User: Here is the target, a phage tail assembly protein from a Pseudomonadota bacterium, or possibly one domain of it: MSKVSFTLPNGLEIGSEVHKEVELRDITAGDIIEANEKSREVFLTPQGPVLMCPTDKVVRNMLCRIITKLGSLKMPLSPAEFNKLSAADFDFLAEKYIEMREKSNLDALGRDNQPL
The starting design is an 84-residue minibinder: SPEEREIKRLYTHIMLILWFAGEQYKELRNILQFLYYRGELMEMSVEEFRELLRRYVEDEQIFEEIMEHFEEFKEAVRRLRRSQ

Backbone model:
């Protein structure tokens, strides 16, 4: 594959540098599995413990795997580095991720299944 | 507009939930994508959406999380239309 490239609205500031240029690689089944496995948490509810994956955590763990460039930072991003992104940057990344998934889904199914 | 960005953000979050929940939700994802990009999801009532969602989602925690986001989605749509 083709890579997806874009510029973050705010960027990640480390030292005197602001890193804005992002590249994403294609997603594999392994990426999905590992992101989910890393993200599972036990939540205590009135009905007892429940095992679930918080969506923001799964998204972060997936993006940490598939971001191949963020400015000049050494890859991969750690969760700690990722967590320093602004909320606007996180939302922007999430939107780009969904767009990539939606594009790939249309290609796999052909255009007669996704008329938009 | 801030409301348009919020609407897209809420759609995005619903889709994230479904993408990470698993491939059993593929048909629902396709339906929601279709409705959203045609502008039809913005016109769907909360009750219509609940009925649609119940046909595809039996996991109660996923169901409730998505419903919460859709209620916020509809509120953002209402704000957008009143501010016009």
């Amino acid at each position: 594959m083709s890579k997806v490239s874009f510029t973050l609205p705010n960027g990640l500031e480390i030292g005197s540098e602001v890193h804005k240029e992002v590249e994403l690689r294609d997603i594999t089944a392994g990426d999905i599995i590992e992101a989910n496995e890393k993200s599972r948490e036990v939540f205590l509810t009135p009905q007892g413990p429940v095992l679930m994956c918080p969506t923001d955590k799964v998204v972060r763990n997936m993006l940490c795997r598939i971001i191949t460039k963020l400015g000049s930072l050494k890859m991969p991003l750690s969760p700690a580095e990722f967590n320093k992104l602004s909320a606007a940057d996180f939302d922007f990344l999430a939107e780009k991720y969904i767009e990539m998934r939606e594009k790939s889904n249309l290609d796999a199914l052909g255009r007669d299944n996704q008329p938009l | 507009s801030p409301e348009e960005r919020e609407i897209k953000r809420l759609y995005t979050h619903i889709m994230l939930i479904l993408w990470f929940a698993g491939e059993q939700y593929k048909e629902l994802r396709n339906i929601l994508q279709f409705l959203y990009y045609r502008g039809e999801l913005m016109e769907m009532s909360v009750e219509e959406f609940r009925e649609l969602l119940r046909r595809y989602v039996e996991d109660e925690q996923i169901f409730e999380e998505i419903m919460e986001h859709f209620e916020e989605f509809k509120e953002a749509v209402r704000r957008l239309r009143r501010s016009q």
How does it sit?

Expert: Mainly through its first helix. Binder T12, M15, L16 and W19 gather around the target's I98, while F20 lies against target V58, V59, M62 and Y97. Binder K8 forms a salt bridge with target E99, and Y11 and Y37 hydrogen-bond to target E102. All structures and binding effects here come from computer modelling, not measurement.

User: What does H13R/W19E/Q33N do?

Expert: Originally H13 touches target T55, W19 covers target I98, R101 and N105, and Q33 meets target E102. The modelled interface improves greatly, making this the parent sequence. R13 pairs with target D56, E19 pairs with target R101 and hydrogen-bonds to Y97, and N33 hydrogen-bonds to target E102, though Y37 stops doing so. Complementary charges probably help, but the mutations aren't tested separately.

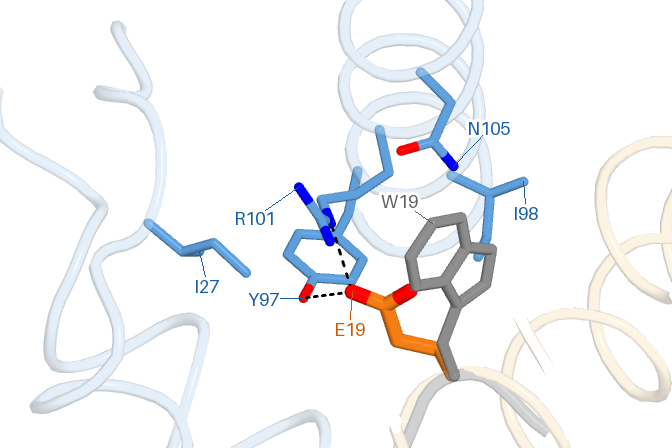
W19E near target Y97, I98 and R101, with the old side chain gray, the new one orange and target residues blue. Throughout, dashed lines are the polar contacts of just the one model drawn; the text follows the consensus of the predictions, so the two can differ.

User: And K8E/M15R/R29I?

Expert: K8 pairs with target E99, M15 touches target I98 and E102, and R29 sits near the similarly charged target R101. The predicted effect is strongly negative, with no reliable pose. E8 may repel the acidic target residues, and R15 may suit the hydrophobic I98 poorly.

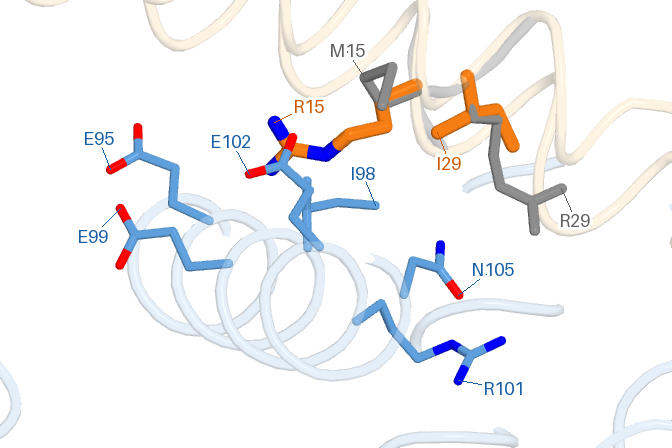
M15R and R29I overlaid on the parent's pose, near target I98, R101 and E102.

User: What about N30E/N33R?

Expert: N30 grazes target N105 and L109, and N33 hydrogen-bonds to target E102. This variant is expected to be a weaker binder. E30 finds no lasting partner, and R33 touches target E102 and L106 without that bond, suggesting that opposite charge alone is insufficient.

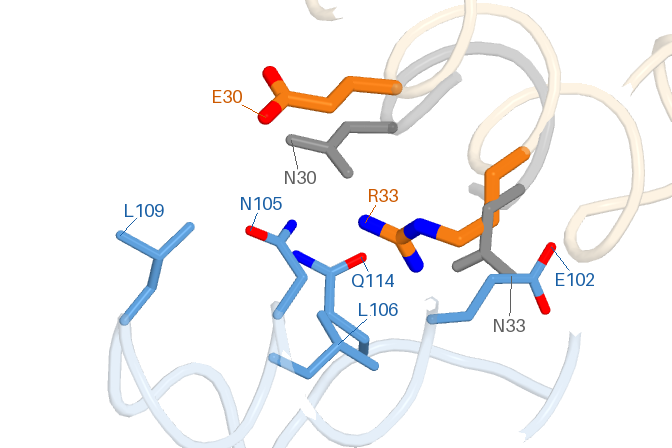
N30E and N33R beside target E102, L106 and L109.

User: How does T12V/E19R/N33Q fare?

Expert: T12 rests on target A94, E95 and I98, E19 holds target Y97 and R101, and N33 bonds to target E102. Binding is much less likely, by the model, which settles on no placement. Repulsion between R19 and target R101 is one plausible cause.

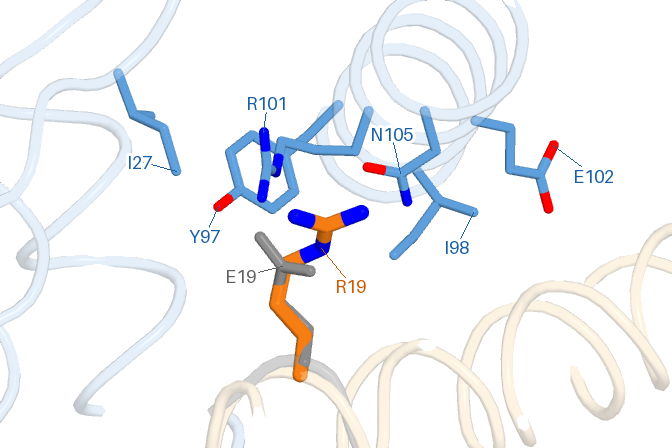
E19R superimposed on the parent's pose, near target Y97 and R101.

User: And R9Y/L16F/N33D?

Expert: R9 touches target D91, L16 nestles among target V59, Y97 and I98, and N33 bonds to target E102. The modelled interface deteriorates sharply, leaving the pose uncertain. F16 may be too bulky, and D33 would put acid beside acid.

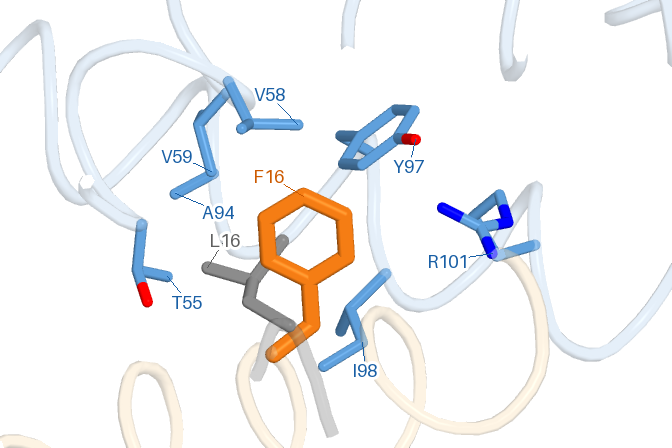
L16F among target V59, Y97 and I98.

User: What happens with N30M/F34R?

Expert: N30 only brushes target N105 and L109, and F34 now has no consistent contact. The predicted effect is positive, and this becomes the parent sequence. M30 packs against target L109 while R34 stays unengaged, so the added hydrophobic contact is the likelier explanation.

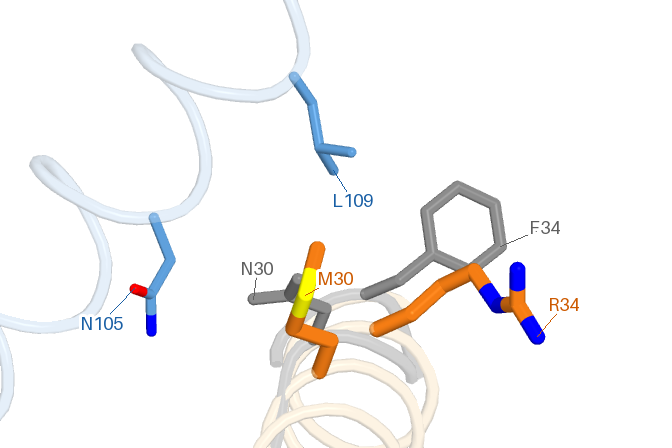
N30M and F34R with target N105 and L109.

User: And R13V/E65V?

Expert: R13 pairs with target D56, and E65 skims target T55. The variant is expected to be a much weaker binder and has no dependable pose. Valine cannot make the salt bridge, which may account for it.

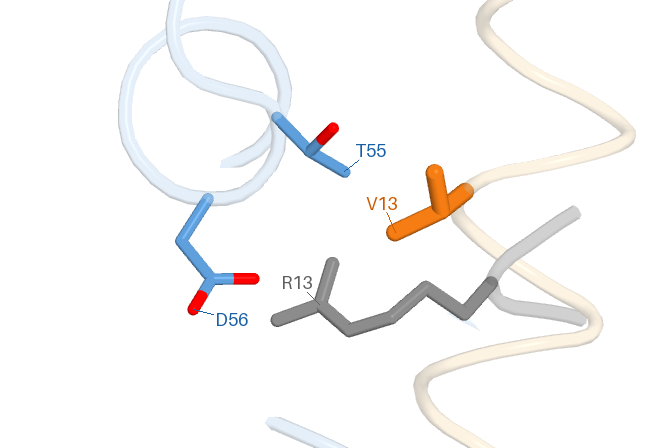
R13V beside target T55 and D56.

User: What about F20N/Y37R?

Expert: F20 covers target V58, V59, M62 and Y97, whereas Y37 hardly reaches target E102. The predicted effect is heavily negative. N20 retains only V58, R37 has no stable partner, and E19 loses target Y97. A small polar side chain probably leaves this hydrophobic patch unfilled.

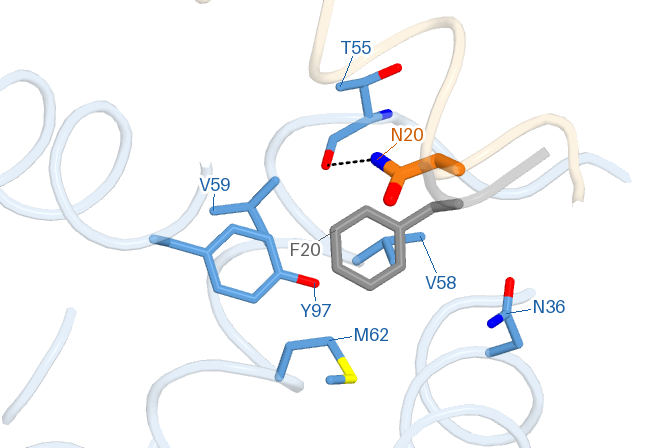
F20N facing target V58, V59, M62 and Y97.

User: How about E19I/F20R/Y37F?

Expert: E19 holds target Y97 and R101, F20 fills the neighboring patch, and Y37 grazes target E102. By the model, this is far less likely to bind, and its placement is unclear. Losing a salt bridge and bringing charge to a nonpolar surface could both contribute.

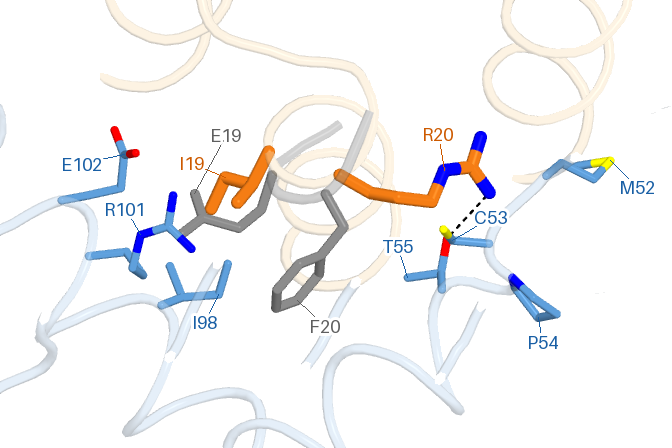
E19I and F20R with target T55, I98 and R101.

User: And E19Q/N33I?

Expert: E19 pairs with target R101 and bonds to Y97, while N33 bonds to target E102. The modelled interface deteriorates. In a shifted pose, Q19 hydrogen-bonds to target R101 and E102, I33 merely touches E102, and Y11 loses its bond there. The neutral amide seems an incomplete substitute for the salt bridge, though I33 may share responsibility.

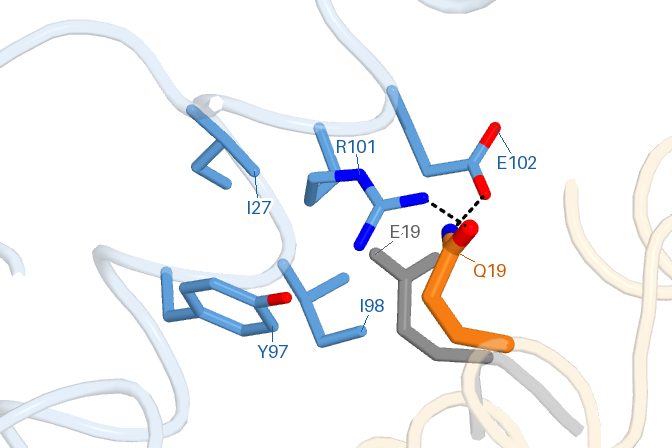
E19Q near target Y97, R101 and E102.

User: What does R29M/Y37K do?

Expert: R29 lies near the positive target R101, and Y37 makes little contact with target E102. The variant is expected to be a stronger binder and takes over as the parent sequence. Neither new residue engages steadily, but M15 regains target E102 and K26 reaches target N105. Relief of repulsion is possible, yet K26 now approaches R101 itself, so the contacts don't fully explain the gain.

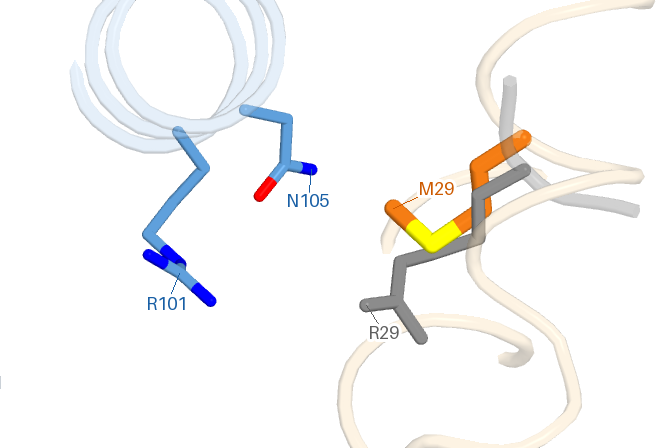
R29M beside target R101 and N105.

User: And R13F/N33G/Q61V?

Expert: R13 pairs with target D56, N33 bonds to target E102, and Q61 touches target M52. The predicted effect is negative. F13 lies against target T55 and D56, G33 scarcely reaches E102, and V61 keeps M52. Packing apparently cannot replace the lost polar interactions.

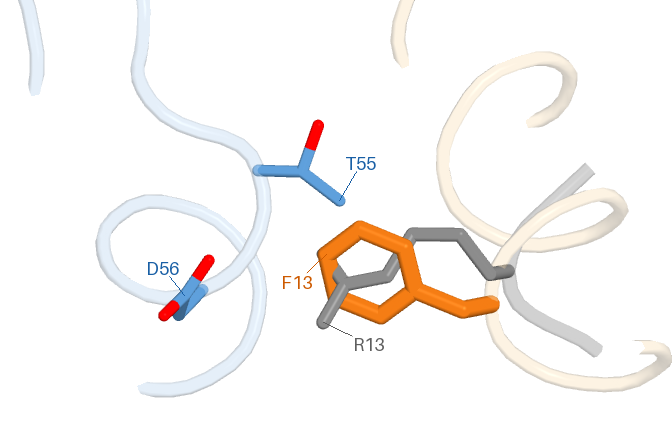
R13F against target T55 and D56.

User: What about R13D/E19H/E65F?

Expert: R13 and E19 pair with target D56 and R101, and E65 brushes target T55. The model finds binding less likely. The binder sits differently, with D13 pairing with target R101, H19 on target A108, and F65 on target I32 and N36. The original salt bridges may help set the orientation.

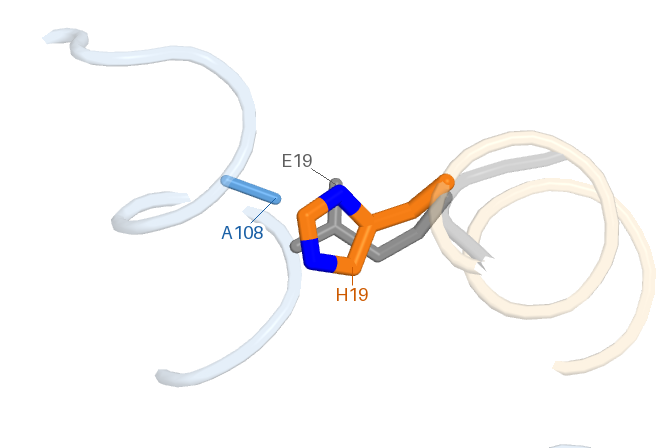
E19H near target A108, with the old binder laid onto the new pose.

User: How does M15V/K37P fare?

Expert: M15 spans target I98 and E102, and K37 has no regular contact. The modelled interface deteriorates badly. V15 keeps only I98, T12 loses that residue, and N33 loses its bond to target E102. Proline may distort the second helix, and valine has less reach.

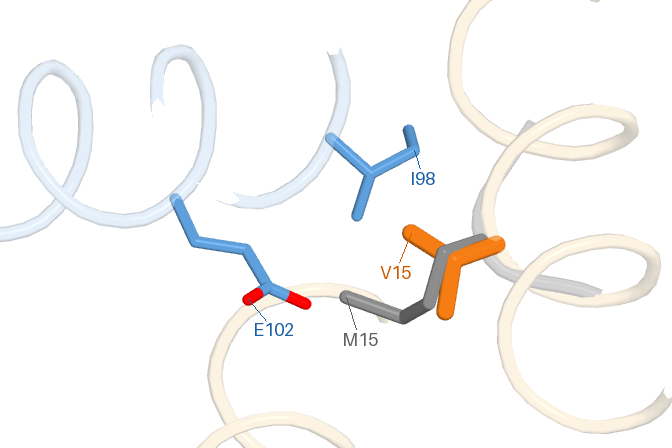
M15V beside target I98 and E102.

User: And F20V/M30V?

Expert: F20 fills the patch around target V59 and M62, and M30 touches target L109. A weaker binder is expected. V30 meets target N105, L106 and L109, but V20 reaches only target T55 and V58, and L16 loses target Y97. Size probably matters at position 20, as well as hydrophobicity.

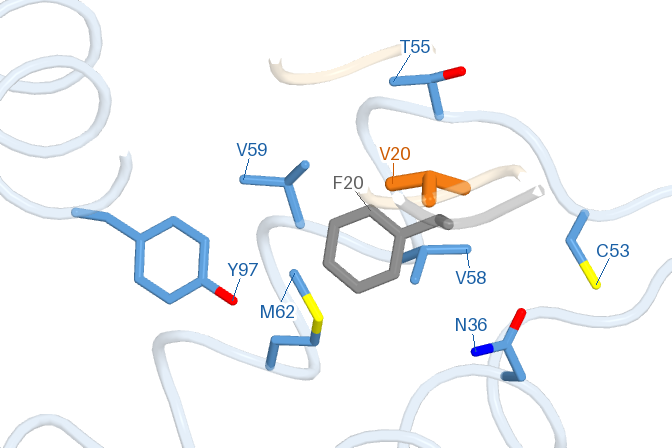
F20V near target T55, V58, M62 and Y97.

User: What about E19I/F20Q?

Expert: Both old residues contact target Y97, with E19 also holding R101 and F20 covering V58, V59 and M62. The predicted effect is strongly negative. I19 packs against target I98 and R101, while Q20 touches target V58 and hydrogen-bonds to N36. These seem poor compensation for the salt bridge and aromatic packing.

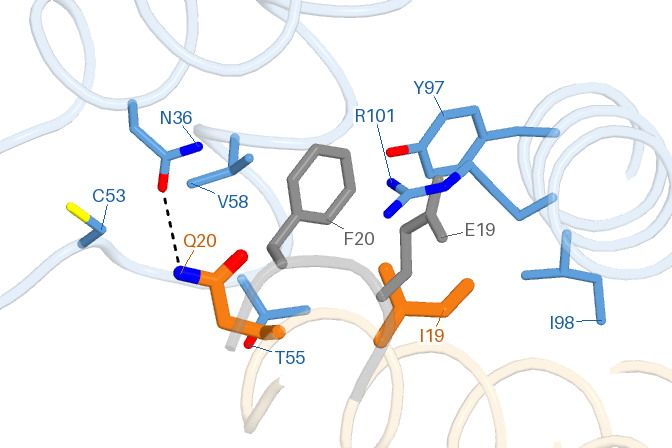
E19I and F20Q with target N36, V58, I98 and R101.

User: And M30R/N33K?

Expert: M30 rests on target L109, and N33 bonds to target E102. This is much less likely to bind, by the model. R30 and K33 keep those neighbors, but the hydrogen bond disappears and T12 loses target I98. Long charged side chains may fit poorly here.

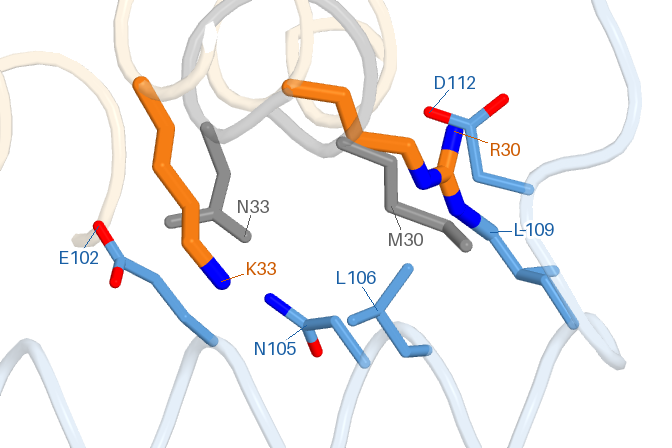
M30R and N33K near target E102 and L109.

User: What does L16V/Q61N/E65D do?

Expert: L16 touches target V59, Y97 and I98, Q61 meets target M52, and E65 grazes target T55. The predicted effect is roughly neutral, so the parent sequence stays. V16 trades Y97 for T55, N61 keeps M52, and D65 remains peripheral. These conservative mutations apparently preserve enough packing, although F20 loses target V59.

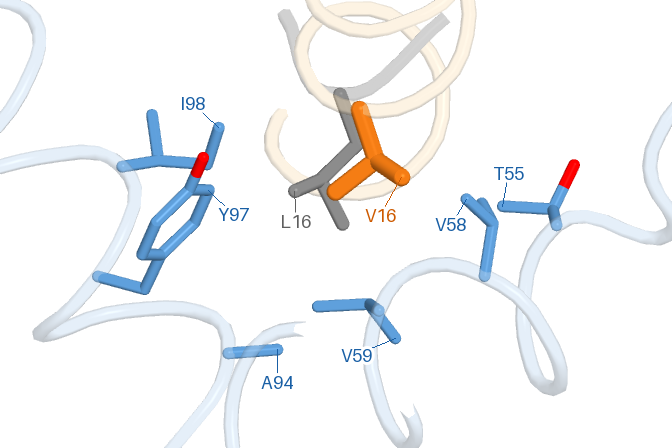
L16V among target T55, V59, Y97 and I98.

User: And K26I/E65P?

Expert: K26 touches target N105 near R101, and E65 skims target T55. The modelled interface deteriorates severely, with no trustworthy pose. Proline could disrupt the fourth helix, masking any benefit from removing the lysine's charge.

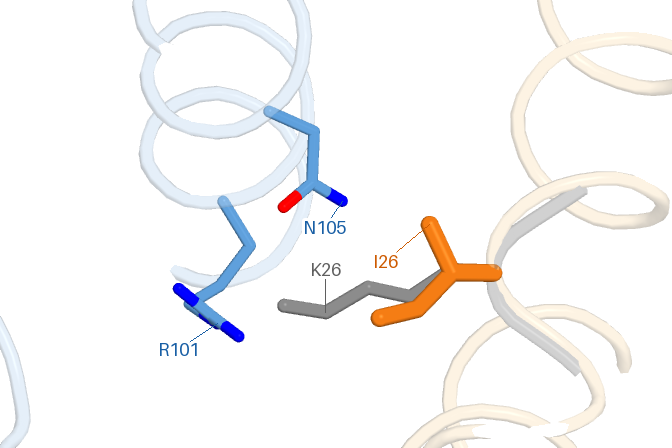
K26I placed on the parent's pose, near target R101 and N105.

User: Which design is best overall?

Expert: The one carrying H13R/W19E/R29M/N30M/Q33N/F34R/Y37K, expected to be a much stronger binder than the start: SPEEREIKRLYTRIMLILEFAGEQYKELMMILNRLYKRGELMEMSVEEFRELLRRYVEDEQIFEEIMEHFEEFKEAVRRLRRSQ

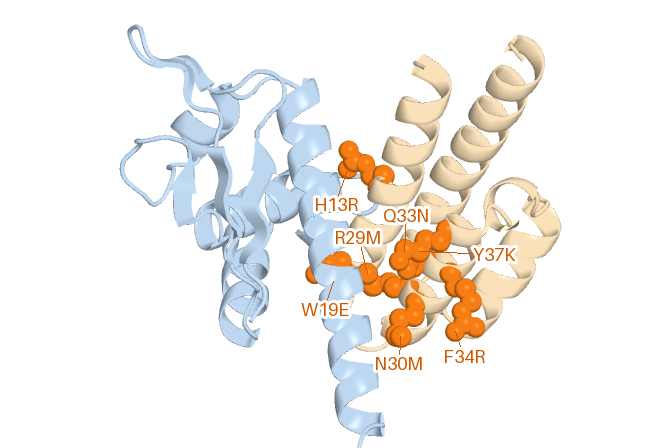
The final complex, with the target pale blue, the binder pale orange and mutated side chains as orange spheres.

User: So what does this target want?

Expert: The predictions favor a hydrophobic center with matched charges around it. On the binder, that means a large aromatic at 20 for target V58, V59, M62 and Y97, leucine or valine at 16, and T12 and M15 over target I98. Around these, they favor arginine at 13 for target D56, glutamate at 19 for target R101 and Y97, and lysine at 8 for target E99. Y11 and N33 supply hydrogen bonds to target E102, and methionine at 30 suits target L109.

They disfavor small or polar residues at 20, replacing N33, breaking the salt bridges and putting proline in helices. Because every variant combines mutations, these preferences for individual positions remain inferences.